Student: The target is a NUDIX domain-containing protein from Laceyella: MVFGDSKTCSFVVVGVHVLAVNEKGQVLLKQNGDRWEVPGSLLELGEELEDAARRGFFEETGLVMGSMRLVGVFSGKKYLFQFDDEQAYLVTAVYATSEIYGDFLEANRIQYFNLSQIPTVTEKTHLDFIERLRKQSLPGVCQ

The starting binder is a nanobody: EVQLVESGGGLVQAGGSLRLSCVASGITLSNDMLAWYRQPPGNERDWVATIYYDRTTYADSVKGRFTVSRDNAKNTLYLQMNSLEPEDTATYYCWDFTREIWGQGTLVTVSS

Predicted starting complex, target first:
């Protein structure tokens, strides 16, 4: 049980993440340091979530997504992150797309993975995103 | 009323060039993520090129031949098409990802 300290700076931030799935059913991940992550970004002031998803995906991967659909919104204790003297609470909207255009920005740090072979050093909360997609049984990720 | 209007299509011989324009009214294109799509006769719309700020990306079939650009002062998106081939025959549409609006299209016919 954690008491809320009124002097603790807890920030609620809104994020977006994109599960881009190719024609082989593989999901795109980007390497950040020694961990693999689902591409994403934080929502900017006044930005719509879908625009943030497209922007973040393009900025991180160099790829353009076409249509997308909402997989889910993720929140809760798993999304409390400690940064020095601050605590950030992420609420993130996760989108999926199978309409992917263009070329990778950094080919050695961006790869498609089979859903059965996701790297063990993948960001743990992002595994929840991938699992939600798997459970939805999506023959067309975007409409 | 918000509109995107394409122009510059026409009949051209293989190896020729055309420049398409897409003029926006009722909105400012500025930094929107913008794209060109094309619909060959009897086929679905295919993505051609995208521009976002100063970054561009192209479909493999048009790389090196087509150039997308934007003139914010004229509120206009361009597509320069060089070395045209009969397979480039299509109705060309501009698309604004931010506003989710299509233009009405301009027909390009490339004769052999």
């Amino acid at each position: 049980m954690v008491f809320g300290d009124s002097k603790t700076c807890s920030f609620v931030v809104v994020g977006v993440h994109v599960l881009a799935v190719n024609e082989k059913g593989q999901v795109l991940l980007k390497q950040n340091g020694d961990r693999w992550e689902v591409p994403g970004s934080l929502l900017e002031l006044g930005e719509e979530l879908e625009d943030a998803a497209r922007r973040g995906f393009f900025e991180e991967t160099g790829l353009v997504m076409g249509s997308m659909r909402l997989v889910g919104v993720f929140s809760g204790k798993k999304y409390l992150f400690q940064f020095d003297d601050e605590q950030a609470y992420l609420v993130t909207a996760v989108y999926a797309t199978s309409e992917i255009y263009g070329d990778f920005l950094e080919a050695n740090r961006i790869q498609y993975f089979n859903l059965s072979q996701i790297p063990t050093v993948t960001e743990k909360t992002h595994l929840d995103f991938i699992e939600r997609l798997r459970k939805q049984s999506l023959p067309g990720v975007c409409q | 009323e918000v509109q995107l209007v394409e122009s510059g299509g026409g009949l051209v011989q293989a190896g020729g060039s055309l420049r398409l324009s897409c003029v926006a009214s009722g909105i400012t294109l500025s930094n929107d993520m913008l794209a060109w799509y094309r619909q060959p006769p009897g086929n679905e719309r295919d993505w051609v090129a995208t521009i976002y700020y100063d970054r561009t990306t192209y479909a493999d079939s048009v790389k090196g031949r087509f150039t997308v650009s934007r003139d914010n002062a004229k509120n206009t998106l361009y597509l320069q098409m060089n070395s045209l081939e009969p397979e480039d025959t299509a109705t060309y549409y501009c698309w604004d990802f931010t506003r989710e609006i299509w233009g009405q299209g301009t027909l390009v016919t490339v004769s052999s």

How does it sit on the target?

Tutor: All structures and binding effects here are computed predictions, not measurements. The binder covers a helical patch and neighbouring loops. Its M33 rests against target R54 and F58, and its Y52 and R55 also meet F58. Binder T50 and F97 contact target V64. From the framework, W47 lies against target Y101 and G102, while K63 forms a salt bridge with target D103, which is also near the like-charged binder D60.

Student: Binder R55, in CDR2, leans on target F58. After R to L at position 55, does the binder bind more or less avidly?

Tutor: Less avidly, the predictions suggest. The mutant has no reliable placement, but I infer that hydrophobic contact alone cannot replace arginine.

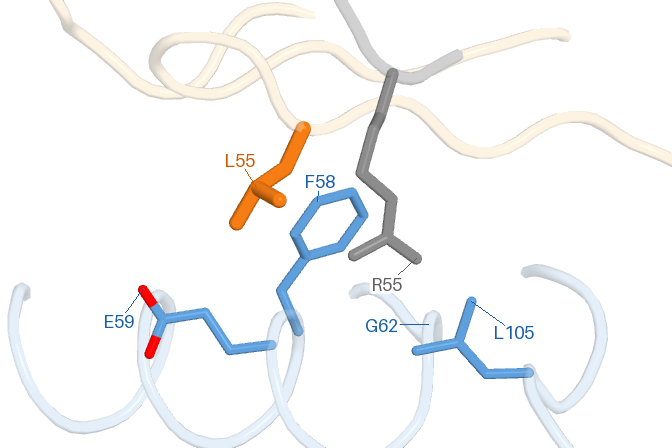
R to L at position 55, with the old side chain gray, the new one orange, and target F58, E59, G62 and L105 blue. Each close-up shows one of several predicted models, with close polar atoms joined by dashes; the description keeps to bonds found in a majority of the models.

Student: How does R to I at position 55, beside that same ring, alter the interaction?

Tutor: The predicted interaction is diminished, and the pose is again uncertain. Like leucine, isoleucine lacks arginine's reach and charged, hydrogen-bonding tip, which may be what matters.

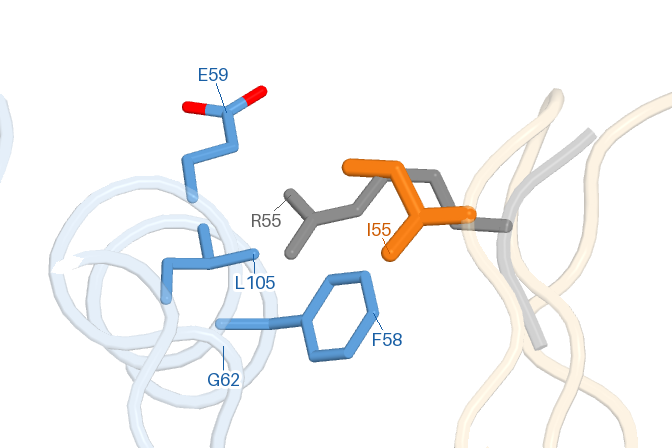
R to I at position 55, with target F58, E59, G62 and L105.

Student: Binder T50, in CDR2, sits against target V64. Is the mutant with T to R at position 50 a poorer binder than the parent sequence?

Tutor: Yes, it is predicted to be poorer. No clear pose emerges; a long, charged side chain probably fits badly against valine.

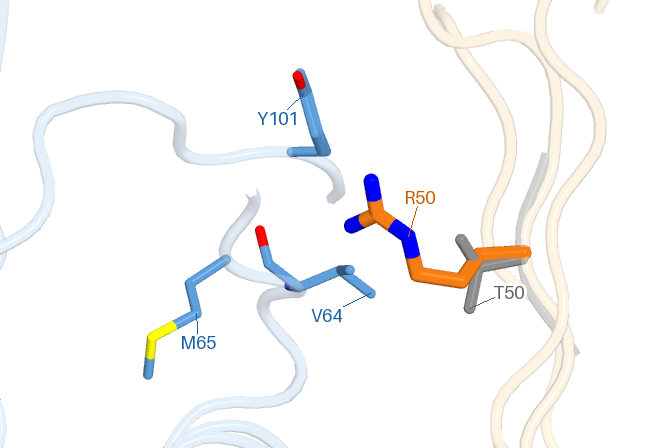
T to R at position 50, laid onto the earlier design's pose, with target V64, M65 and Y101.

Student: Binder Y52, in CDR2, contacts the target's R55 and F58. Does Y to V at position 52 improve or worsen binding?

Tutor: It worsens predicted binding. The new contacts are uncertain, but valine may be too small to cover both residues as the ring does.

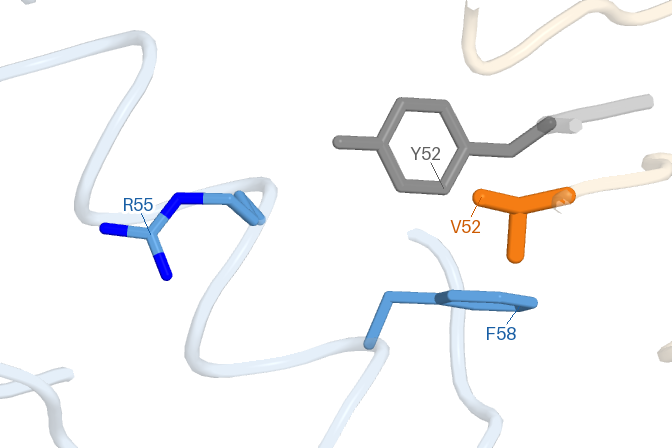
Y to V at position 52, with target R55 and F58.

Student: Binder T98, in CDR3, only grazes target D51. After T to Q at position 98, is binding more or less avid?

Tutor: Less avid, as modelled, with no dependable pose. Glutamine can donate a hydrogen bond to aspartate, but its length may be awkward here.

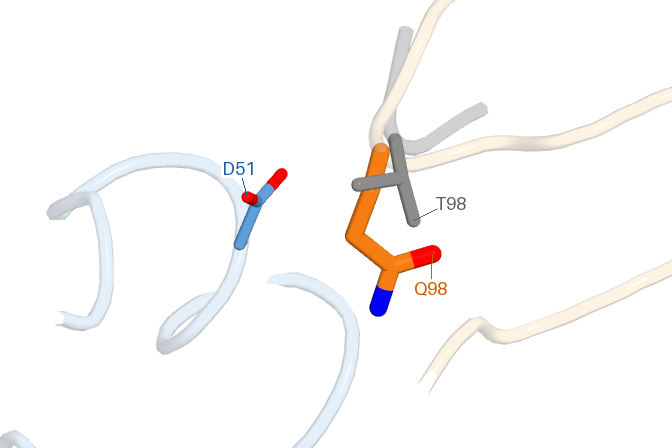
T to Q at position 98, with target D51.

Student: Binder F97, in CDR3, lies against target R54 and V64. What does F to K at position 97 do to the interaction?

Tutor: It is expected to diminish it, and the placement becomes doubtful. Lysine likely sacrifices aromatic packing while bringing a positive charge near the target's arginine.

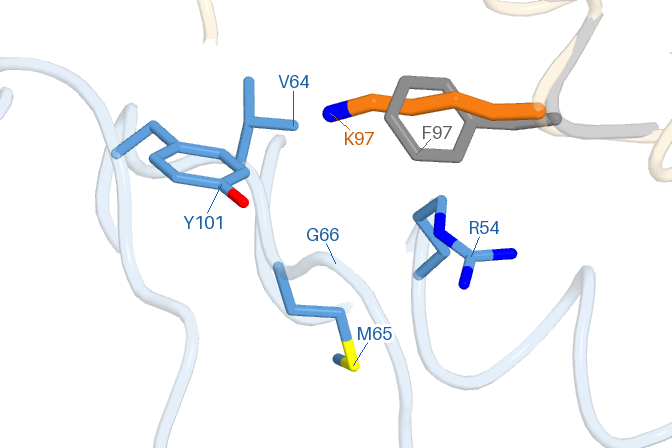
F to K at position 97, laid onto the earlier design's pose, with target R54, V64, M65, G66 and Y101.

Student: Binder T57, in CDR2, brushes target V64, G102 and D103. Does T to N at position 57 make a poorer binder than the parent sequence?

Tutor: Yes, a poorer one in the predictions. There is no trustworthy pose to explain it, though threonine's compact, branched shape may matter.

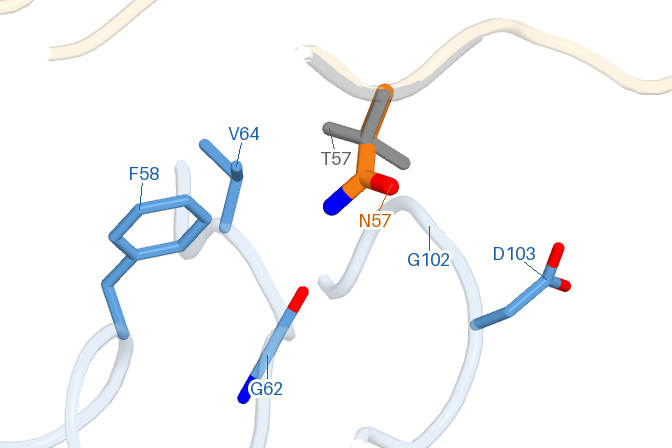
T to N at position 57, laid onto the earlier design's pose, with target F58, V64, G102 and D103.

Student: Returning to binder T50 and its contact with target V64, does T to G at position 50 improve or worsen binding?

Tutor: It worsens computed binding and leaves the pose unsettled. Glycine removes the side chain and arginine greatly enlarges it, so this spot seems to prefer something of threonine's size.

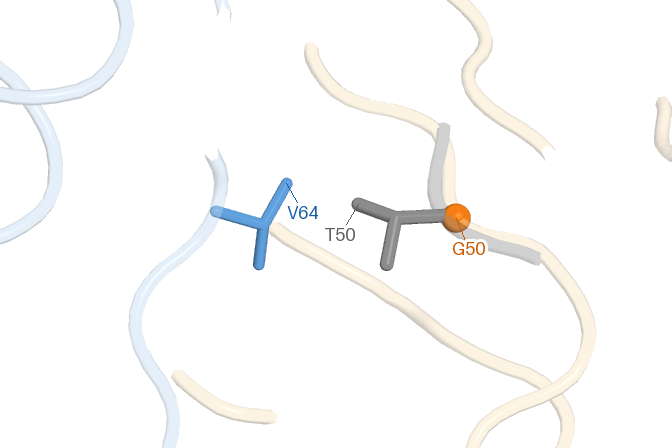
T to G at position 50, laid onto the earlier design's pose, with target V64.

Student: Binder T56, in CDR2, has no consistent contact with the target. After T to A at position 56, does the binder bind more or less avidly?

Tutor: More avidly, by prediction, so this mutant becomes the parent sequence. Alanine makes no lasting contact either, so its contacts do not explain the gain. An effect on loop shape is possible.

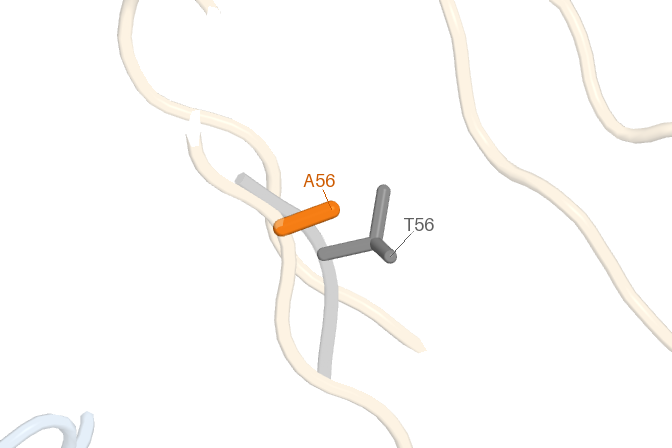
T to A at position 56, with no target residue close enough to draw.

Student: In this parent sequence, binder T57 rests on target F58. How does T to V at position 57 alter the interaction?

Tutor: The modelled interaction is diminished, although valine still meets F58. The two side chains are similar in shape, which suggests that threonine's hydroxyl is useful.

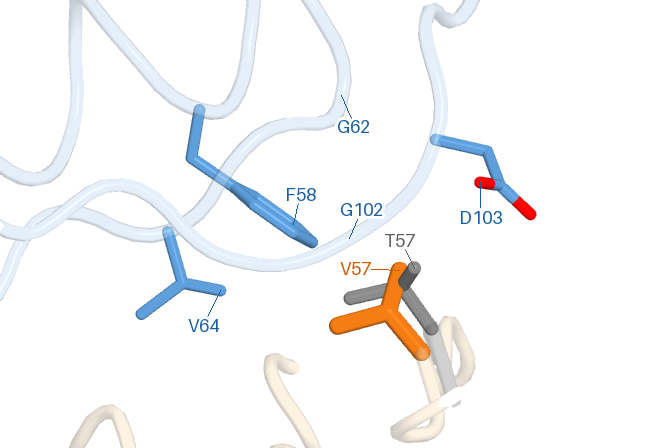
T to V at position 57, with target F58, G62, V64, G102 and D103.

Student: Binder Y53, in CDR2, makes no regular target contact. Is the mutant with Y to K at position 53 a poorer binder than the parent sequence?

Tutor: No, it is predicted to be better, and K53 is carried forward with A56. Lysine has no stable partner either. It might favor the nearby acidic target E59 from a distance, but the contacts do not establish that.

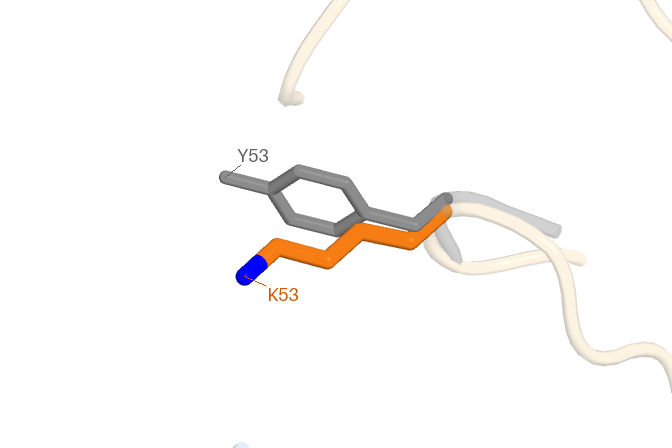
Y to K at position 53, with no target residue near enough to show.

Student: With K53 in place, binder T57 still lies on target F58. Does T to V at position 57 improve or worsen binding in this setting?

Tutor: It worsens predicted binding here too. Valine keeps the F58 contact, and binder Y37 gains one with target Y101, so lost packing is no explanation. Given the asparagine result, the position may need both threonine's shape and its polarity.

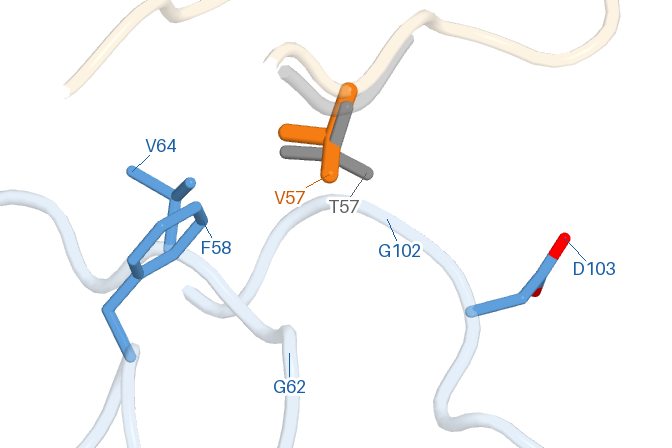
T to V at position 57 in the binder carrying K53, with target F58, G62, V64, G102 and D103.

Student: Binder F97 still meets target R54 and V64. After F to V at position 97, is binding more or less avid?

Tutor: Far less avid, according to the predictions, with no convincing pose. As neither valine nor lysine substitutes, the broad aromatic ring probably matters beyond simple hydrophobicity.

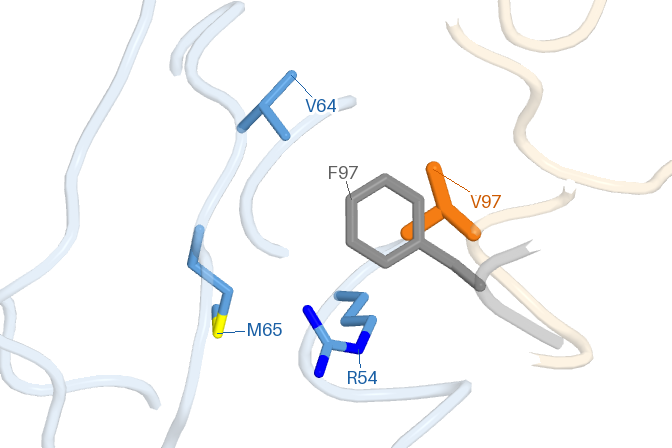
F to V at position 97, with target R54, V64 and M65.

Student: Binder T98 makes only glancing contact with target D51. How does T to N at position 98 alter the interaction?

Tutor: The predicted interaction is enhanced, and N98 joins the parent sequence. Asparagine hydrogen-bonds to D51 and nestles against it. Being one carbon shorter than glutamine, it plausibly holds its amide at a more suitable distance.

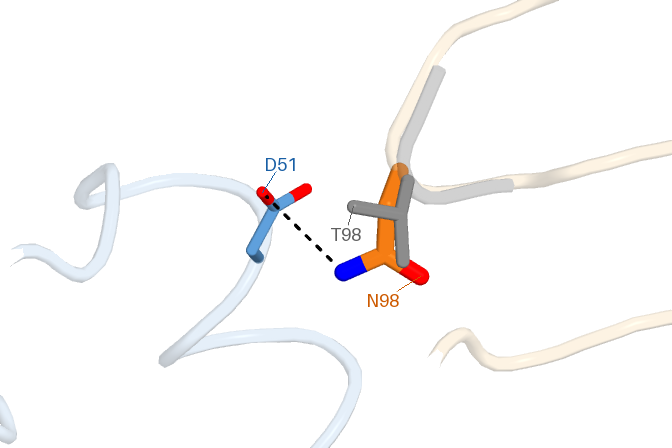
T to N at position 98, with target D51.

Student: Binder Y52 spans target R55 and F58. Does Y to D at position 52 give a poorer binder than the parent sequence?

Tutor: Yes, poorer as computed. Aspartate keeps the F58 contact but loses target R55 and sits near the negative target E59. Binder K53 gains a salt bridge to E59, apparently too little to offset the repulsion and the missing ring.

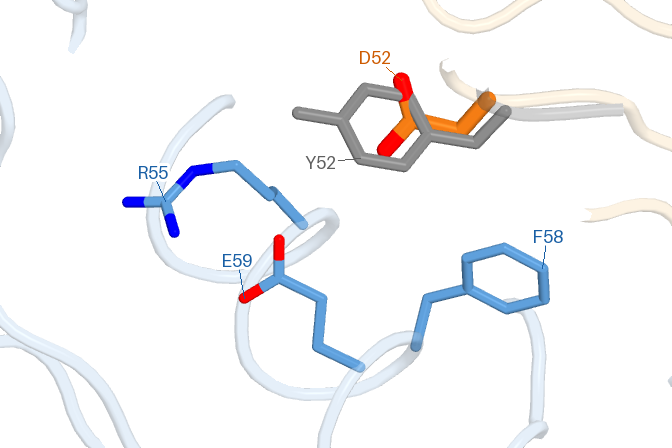
Y to D at position 52, with target R55, F58 and E59.

Student: Binder R55 now hydrogen-bonds to the backbone of target F58 as well as resting against that residue. Does R to Y at position 55 improve or worsen binding?

Tutor: It worsens predicted binding greatly. Tyrosine still contacts F58, but the hydrogen bond is gone. Together with leucine and isoleucine, this points to a need for arginine's flexible reach and polar tip.

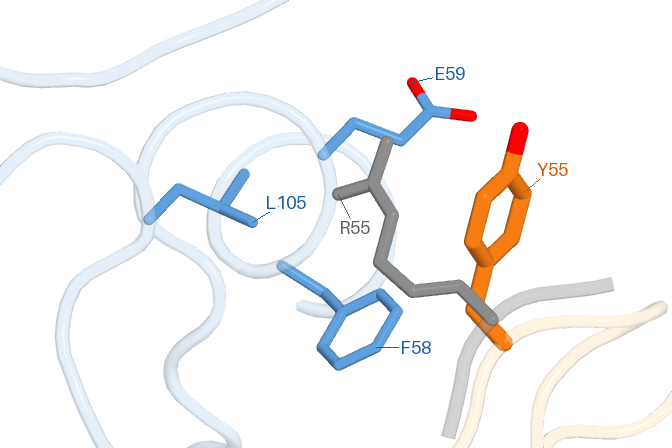
R to Y at position 55, with target F58, E59 and L105.

Student: Which design comes out best overall?

Tutor: The one with three mutations: Y to K at position 53, T to A at position 56 and T to N at position 98. It is predicted to bind far better than the start, with a confidently modelled interface. Its sequence is: EVQLVESGGGLVQAGGSLRLSCVASGITLSNDMLAWYRQPPGNERDWVATIYKDRATYADSVKGRFTVSRDNAKNTLYLQMNSLEPEDTATYYCWDFNREIWGQGTLVTVSS

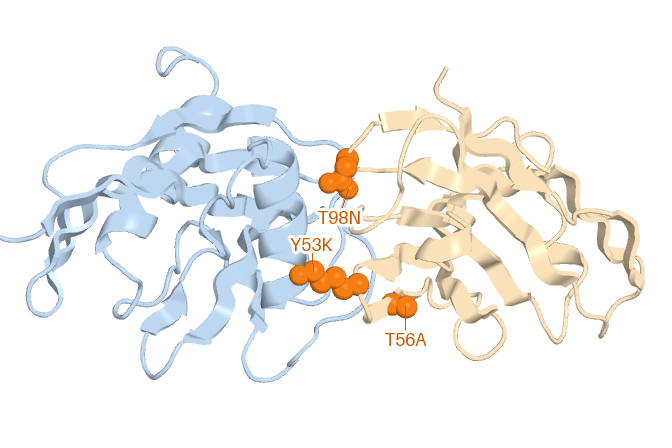
The whole final complex, with the target pale blue, the binder pale orange and the side chains that differ from the start as orange spheres.

Student: What does this target want from a binder?

Tutor: The predictions favor aromatic rings at binder positions 52 and 97, the first against target R55 and F58, the second against target R54 and V64. They favor well-placed hydrogen-bond donors too: arginine at binder position 55 for the target F58 backbone, and asparagine at 98 for target D51. Threonine suits binder positions 50 and 57, while K53 and A56 help without steady contact. Binder M33, W47 and K63 also form the interface, though no mutation tests them.

They argue against trading either ring for a small or charged side chain, replacing binder R55 with an aliphatic or aromatic residue, or using the longer amide at 98. They also disfavor a drastic size change at 50, and valine or asparagine at 57.